Q: The target is a YbjN domain-containing protein from Flavobacteriaceae, with this sequence: MNNKEIAAELSKLNNIRIVDDNPGYWVILLENFQLHIITDEKANRMRIICPIKDTSDLKKNQLKEAMQAHFHKALDTKYAIYDERIWSVYTHYLKELTAEMFLDAISQVFHGANNFGDSYSSSNLFFSAGDT

The starting binder is this nanobody: QVQLVESGGGLVQAGGSLRLSCAASGFTGSNFRGWWYRQAPGKEREWVAAISSGKGKTWYADSVKGRFTISRDNAKNTVYLQMNSLKPEDTAVYYCNVFRIRSFDDPRFYWGQGTQVTVSA

Structure prediction before any mutation:
């Protein structure tokens, strides 16, 4: 994809609110989660990042549980700490990204953020592929 | 060292008005983004309003639309939230966020410590 194609895909979605729209940087609101979409066309890079909570608000073992989730439940996303906050994160090459992959990445980042502290799943399914 | 300071909170009667300020010190420039969110005790955080970089487009949560106005002063690196027709349900700690993307590898996110707003019946 490129920046024009990302803007076009976002404009088709009825279940999200676009709250910042500039080429190479979009912010969307999905429920109460901020998803930041950042691209660099020259470097062929893209990422979607969503802030979850301040690390001072973490309960015991939540960081360990997030790390365990990276093996199966997080799918193509990861949890990461940046600036004393935990984030749901997706990264990919921009040109090789398809529209289907992009929409799936939005869903995974959101579900990973929403399920932090509970299932730690980037999918909405409770029976996991992790049994494989 | 960058600091983000909210001010302008306080106690007000229902139907009253307050203006919150969110001042970023320690950096200069324009084209930053501002967000307000709030959290009442025992409740989840609720997004309130946003203002984009550049043109300064604005967005509001349905619960505050028509009563709250977000604005920005690029020269002062300050985001404002004008709150009119306040209700007891607006009682919360109000937090601002300021976001600035310098490059793909250099996103900057600043979070304030919050300012209390209390609306009495």
């Amino acid at each position: 994809m490129n920046n024009k194609e990302i803007a076009a895909e976002l404009s088709k979605l009825n279940n999200i609110r676009i709250v910042d729209d500039n080429p190479g940087y979009w912010v969307i609101l999905l429920e109460n989660f901020q998803l930041h979409i950042i691209t660099d066309e020259k470097a062929n890079r893209m990422r979607i990042i969503c802030p979850i909570k301040d690390t001072s608000d973490l309960k015991k073992n939540q960081l360990k549980e997030a790390m365990q989730a990276h093996f199966h439940k997080a799918l193509d996303t990861k949890y990461a700490i940046y600036d004393e906050r935990i984030w749901s994160v997706y990264t990919h090459y921009l040109k090789e990204l398809t529209a289907e992959m992009f929409l799936d990445a939005i869903s995974q980042v959101f579900h990973g953020a929403n399920n932090f502290g509970d299932s730690y799943s980037s999918s909405n399914l409770f029976f996991s592929a992790g049994d494989t | 060292q960058v600091q983000l300071v909210e001010s302008g909170g306080g106690l007000v009667q229902a139907g009253g008005s307050l203006r919150l300020s969110c001042a970023a010190s320690g950096f200069t420039g324009s084209n930053f983004r501002g967000w307000w969110y709030r959290q009442a005790p025992g409740k989840e955080r609720e997004w309130v309003a946003a203002i984009s970089s550049g043109k300064g487009k604005t967005w509001y949560a349905d619960s505050v639309k028509g009563r709250f106005t977000i604005s920005r002063d690029n020269a002062k690196n300050t985001v404002y939230l004008q709150m009119n027709s306040l209700k007891p349900e607006d009682t919360a700690v109000y937090y601002c966020n300021v976001f600035r993307i310098r490059s793909f590898d250099d996103p900057r996110f600043y979070w304030g410590q919050g300012t209390q707003v209390t609306v009495s019946a």

How does it sit on the target?

A: It covers a face made mostly of strands. With each chain numbered sequentially, binder Trp35, Trp47 and Trp59 gather around target Val19, and binder Arg33 pairs with target Asp20. In CDR3, Phe104 lies between target Ile38 and Arg47, Asp105 pairs with target Arg45, and Phe109 rests against target Tyr82 and Trp87. All structures and outcomes here come from a model's prediction and assessment of each interface, not from measurement.

Q: What does Arg33→His do in the binder's CDR1?

A: The modelled interface improves, and this variant becomes the current lead. Histidine replaces the salt bridge to target Asp20 with a hydrogen bond and still lies against target Asp20 and Tyr25, so a compact polar ring may suit this spot. Framework residues Tyr37 and Trp47 also gain hydrogen bonds to target Asn32.

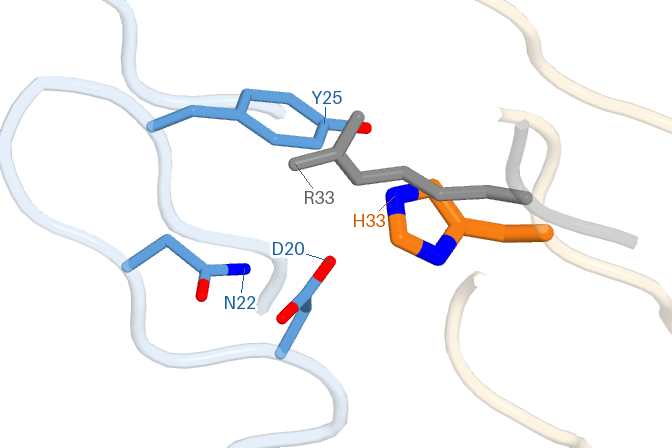
Arg33→His beside target Asp20, Asn22 and Tyr25, with the old side chain gray, the new one orange and target residues blue. In every panel, a dashed line is a polar contact in that particular model; a bond that most other predictions lack is treated as absent in the text.

Q: What about Trp35→Tyr, Ser52→Phe and Asp105→Trp, one in each CDR?

A: Together they are computed to be strongly unfavorable and are dropped. Tyr35 hydrogen-bonds to target Gln34 but gives up tryptophan's hydrophobic contact with target Val19 and Val27, which Phe52 now covers. Trp105 loses the salt bridge to target Arg45, and the pose shifts. No single change can be assigned the blame.

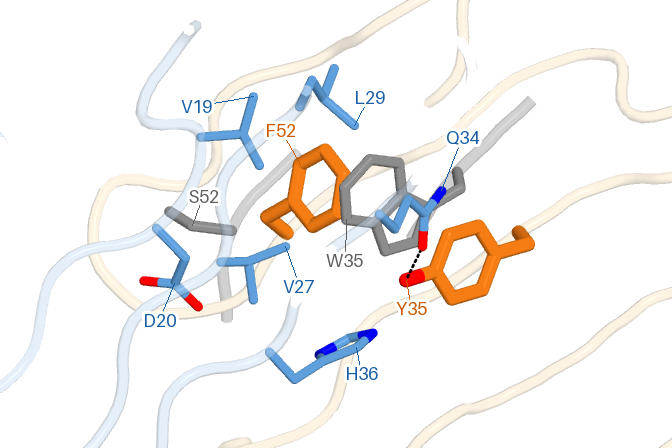
Trp35→Tyr and Ser52→Phe near target Val19, Val27 and Gln34.

Q: And Ile101→Leu, in CDR3?

A: It is expected to help, and it joins the current lead. Both side chains touch target Tyr25 and Ile38, so the contacts don't explain the gain. Leucine's different branching may simply fit better.

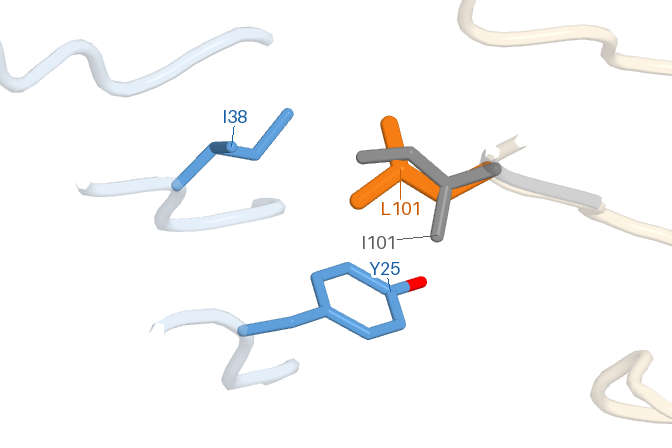
Ile101→Leu with target Tyr25 and Ile38.

Q: How do Pro107→Ala and Arg108→Gly fare, further along that loop?

A: The predicted effect is neutral, so the current lead stays. Ala107 keeps the backbone hydrogen bond to target Tyr82 but lacks proline's packing against target Ile49 and Tyr82. Gly108 gives up a salt bridge to target Asp83. The contacts don't show why these losses are tolerated.

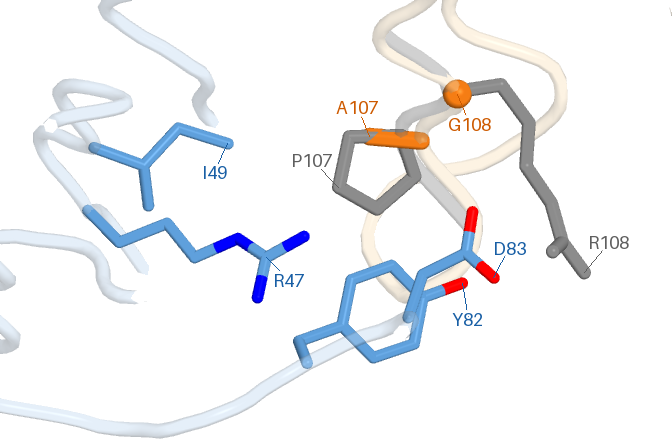
Pro107→Ala and Arg108→Gly near target Ile49, Tyr82 and Asp83.

Q: What happens with Pro107→Ala alone?

A: The modelled interface deteriorates, and proline is retained. Alanine only grazes target Ile49 and Tyr82, and here the backbone hydrogen bond disappears too. Perhaps a flexible glycine next door lets the loop accommodate alanine in a way that arginine does not.

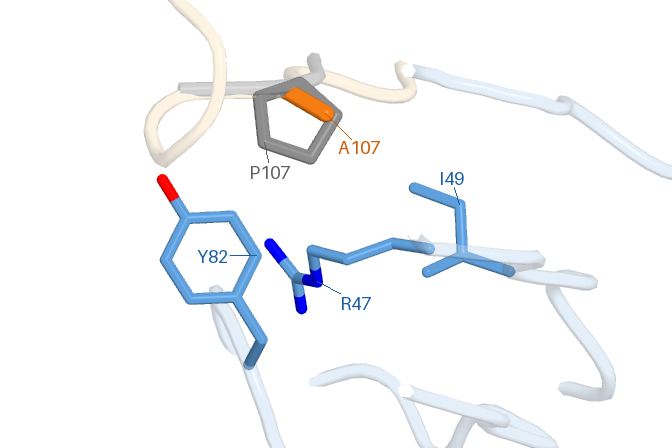
Pro107→Ala beside target Arg47, Ile49 and Tyr82.

Q: What comes of Phe104→Leu with Pro107→Ile?

A: This pair is expected to hurt badly and is set aside. Phe104 spreads across target Ile38, Thr39, Asp40, Arg45, Met46 and Arg47, whereas leucine covers just Ile38 and Asp40, keeping the backbone hydrogen bond to Arg47. Binder Ile107 meets target Ile38 in place of Ile49 and Tyr82. Losing the broad aromatic ring plausibly matters, but this variant doesn't isolate it.

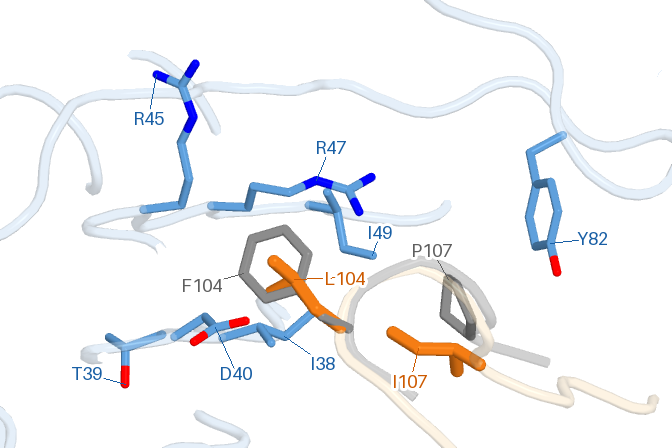
Phe104→Leu and Pro107→Ile among target Ile38, Asp40, Arg47 and Tyr82.

Q: How about Arg108→Lys?

A: The prediction is essentially unchanged, and arginine stays. Lysine makes the same salt bridge to target Asp83, as a similarly long, positive side chain readily can.

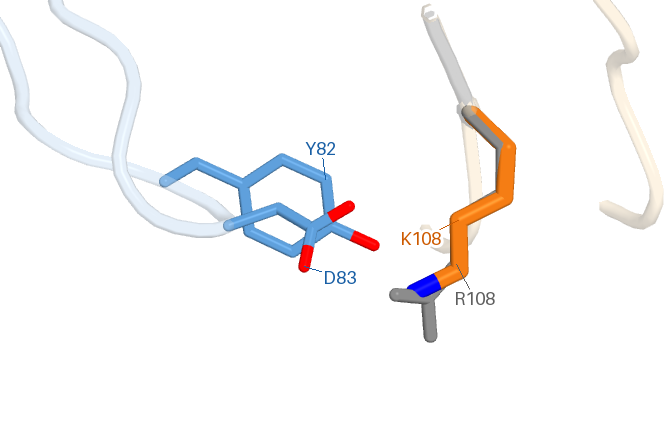
Arg108→Lys next to target Tyr82 and Asp83.

Q: Suppose CDR3 takes Phe99→Trp, Leu101→Ile and Asp105→Leu?

A: The predicted effect is sharply negative, and none is kept. Trp99 adds a hydrogen bond to target Tyr25 but loses phenylalanine's contact with target Ile49 and Trp87. Ile101 no longer reaches target Ile38, and uncharged Leu105 cannot pair with target Arg45. The loop also loses contacts with target Tyr82 and Asp83. Restoring isoleucine undoes an earlier gain, though each change's share is unclear.

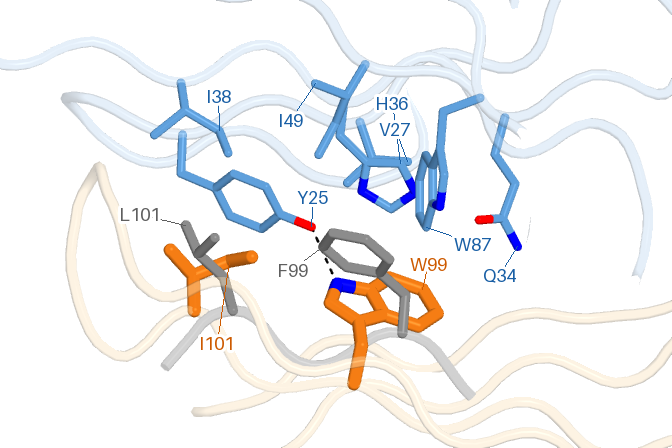
Phe99→Trp and Leu101→Ile near target Tyr25, His36, Ile38 and Trp87.

Q: What do Ser53→Asn in CDR2 and Phe109→Ile in CDR3 do?

A: The modelled interface holds about level, so the current lead stands. Asn53 finds a hydrogen bond to target Asp20, where serine has no stable partner. Ile109 still touches target Pro51, Arg85 and Trp87, but loses contact with target Gln34 and the backbone hydrogen bond to Arg85. Gain and loss may cancel.

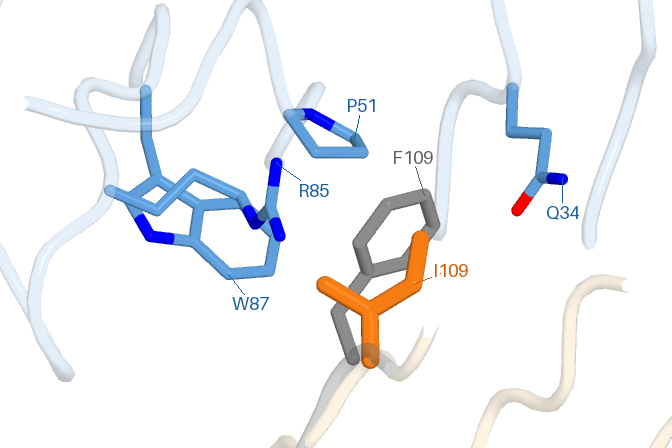
Phe109→Ile with target Gln34, Pro51, Arg85 and Trp87.

Q: And Ser52→Asn with Phe109→Asp?

A: That is computed to be favorable, and both enter the current lead. Asp109 preserves the contacts with target Pro51, Arg85 and Trp87, including the backbone hydrogen bond, and adds a salt bridge to Arg85. Binder Asp105 gains one to target Arg47. Asn52, like serine, only brushes the target near Ile18. Better charge matching is a likely reason, although neither change is tested alone.

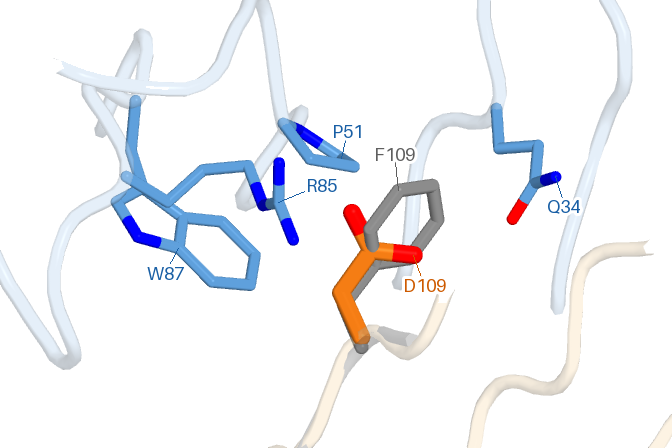
Phe109→Asp with target Gln34, Pro51, Arg85 and Trp87.

Q: What if Gly29→Asp in CDR1 accompanies Pro107→Ala and Arg108→Gly?

A: They are expected to make little difference and are not adopted. Binder position 29 has no lasting target contact either way. Ala107 loosens the packing around target Ile49, Tyr82 and Trp87, and Gly108 loses target Asp83. Again the pair is tolerated without an evident reason in the contacts.

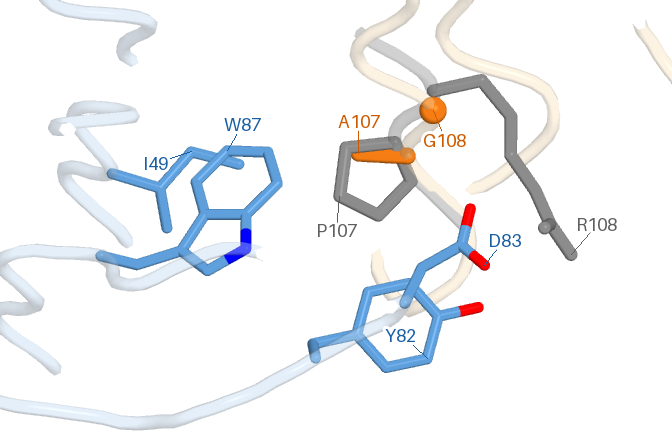
Pro107→Ala and Arg108→Gly near target Ile49, Tyr82, Asp83 and Trp87.

Q: How does Ser30→Asn fare, also in CDR1?

A: It is computed to be neutral, leaving the current lead as it is. Neither small polar side chain engages the target consistently.

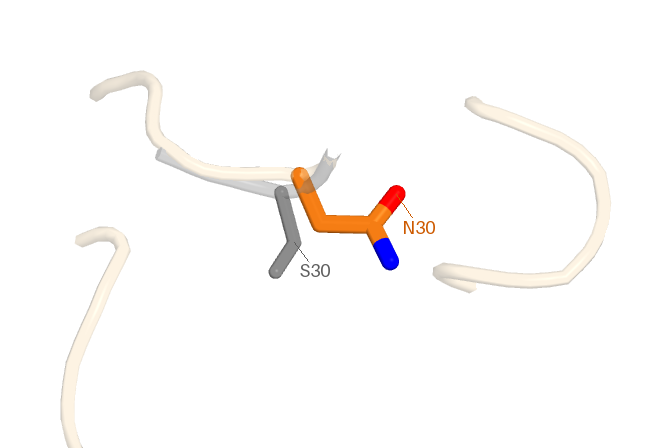
Ser30→Asn, with no target residue close enough to draw.

Q: What about Asn97→Leu, at the base of CDR3?

A: The modelled interface deteriorates severely, so asparagine stays. Leucine is similar in size but cannot make its hydrogen bond to target Gln34. Binder Tyr37 and Trp47 also lose their bonds to target Asn32, suggesting that Asn97 supports a wider polar network.

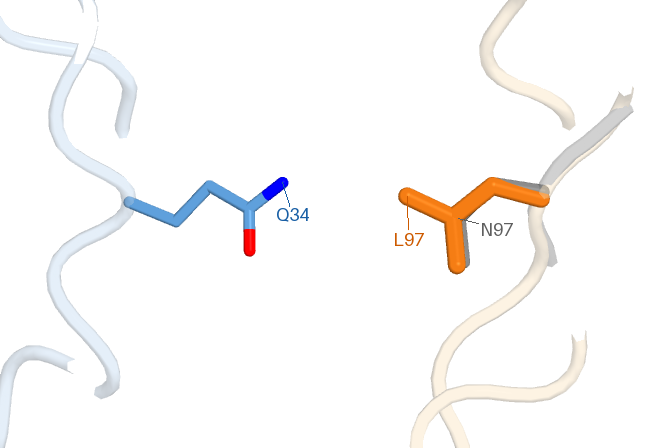
Asn97→Leu beside target Gln34, with the old binder laid onto the new pose.

Q: And Ser30→Asn and Phe32→Tyr in CDR1, with Lys55→Thr in CDR2?

A: The predicted effect is positive, and this variant becomes the current lead. None of these positions holds a stable target contact before or after, though binder Trp59 gains a hydrogen bond to the backbone of target Val19. The effect may be indirect, through loop shape. Ser30→Asn is neutral alone, but the contacts don't settle what is responsible.

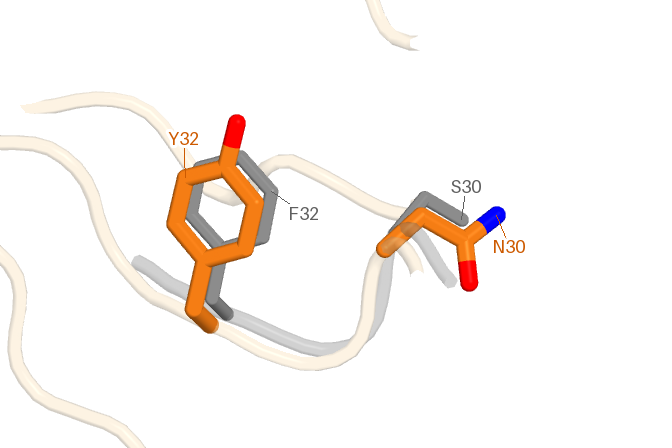
Ser30→Asn and Phe32→Tyr, with no target residue close enough to draw.

Q: What does Asn52→Arg do?

A: It is expected neither to help nor to hurt, and asparagine remains. In the current lead, Asn52 hydrogen-bonds to target Asp20. Arginine instead lies against target Ile18, bonds to the backbone of target Val19 and pairs with target Asp21. Meanwhile, binder His33 loses its packing against target Asp20 and Tyr25, which may offset those gains.

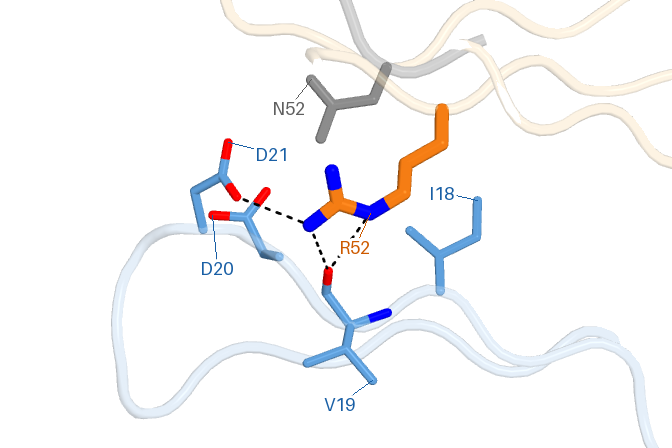
Asn52→Arg near target Ile18, Val19, Asp20 and Asp21.

Q: Which design comes out best overall?

A: The one carrying Ser30→Asn, Phe32→Tyr, Arg33→His, Ser52→Asn, Lys55→Thr, Ile101→Leu and Phe109→Asp. Its interface is confidently modelled and computed to be far more favorable than the starting one.

Its sequence is: QVQLVESGGGLVQAGGSLRLSCAASGFTGNNYHGWWYRQAPGKEREWVAAINSGTGKTWYADSVKGRFTISRDNAKNTVYLQMNSLKPEDTAVYYCNVFRLRSFDDPRDYWGQGTQVTVSA

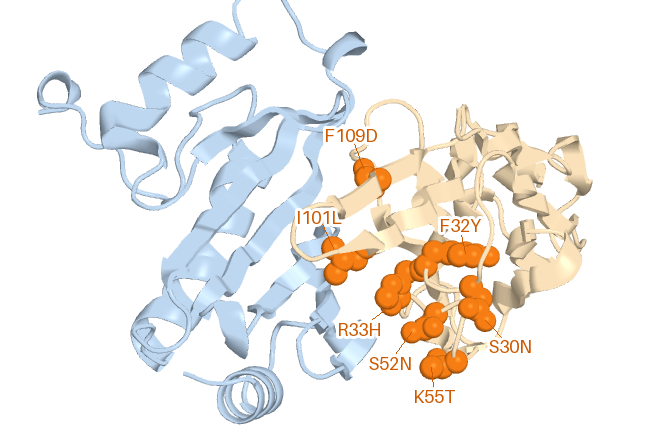
The whole final complex, with the target pale blue, the binder pale orange and side chains that differ from the start as orange spheres.

Q: So what does this target want from a binder?

A: The predictions favor hydrophobic cover over the strands: binder Trp35 on target Val19 and Val27, Phe99 on target His36 and Trp87, Leu101 on target Tyr25 and Ile38, and Phe104 between target Ile38 and Arg47. They favor polar partners alongside, with His33 and Asn52 at target Asp20, and Tyr37 and Asn97 at target Gln34. The preferred design also answers positive charge with acids, setting Asp105 against target Arg45 and Arg47, and Asp109 against target Arg85.

Binder position 108 is more forgiving. The predictions argue against a nonpolar replacement like leucine at 97, and against alanine at 107 while Arg108 remains. They also discourage replacing Trp35, Phe99, Phe104 or Asp105, though that evidence comes only from combined changes.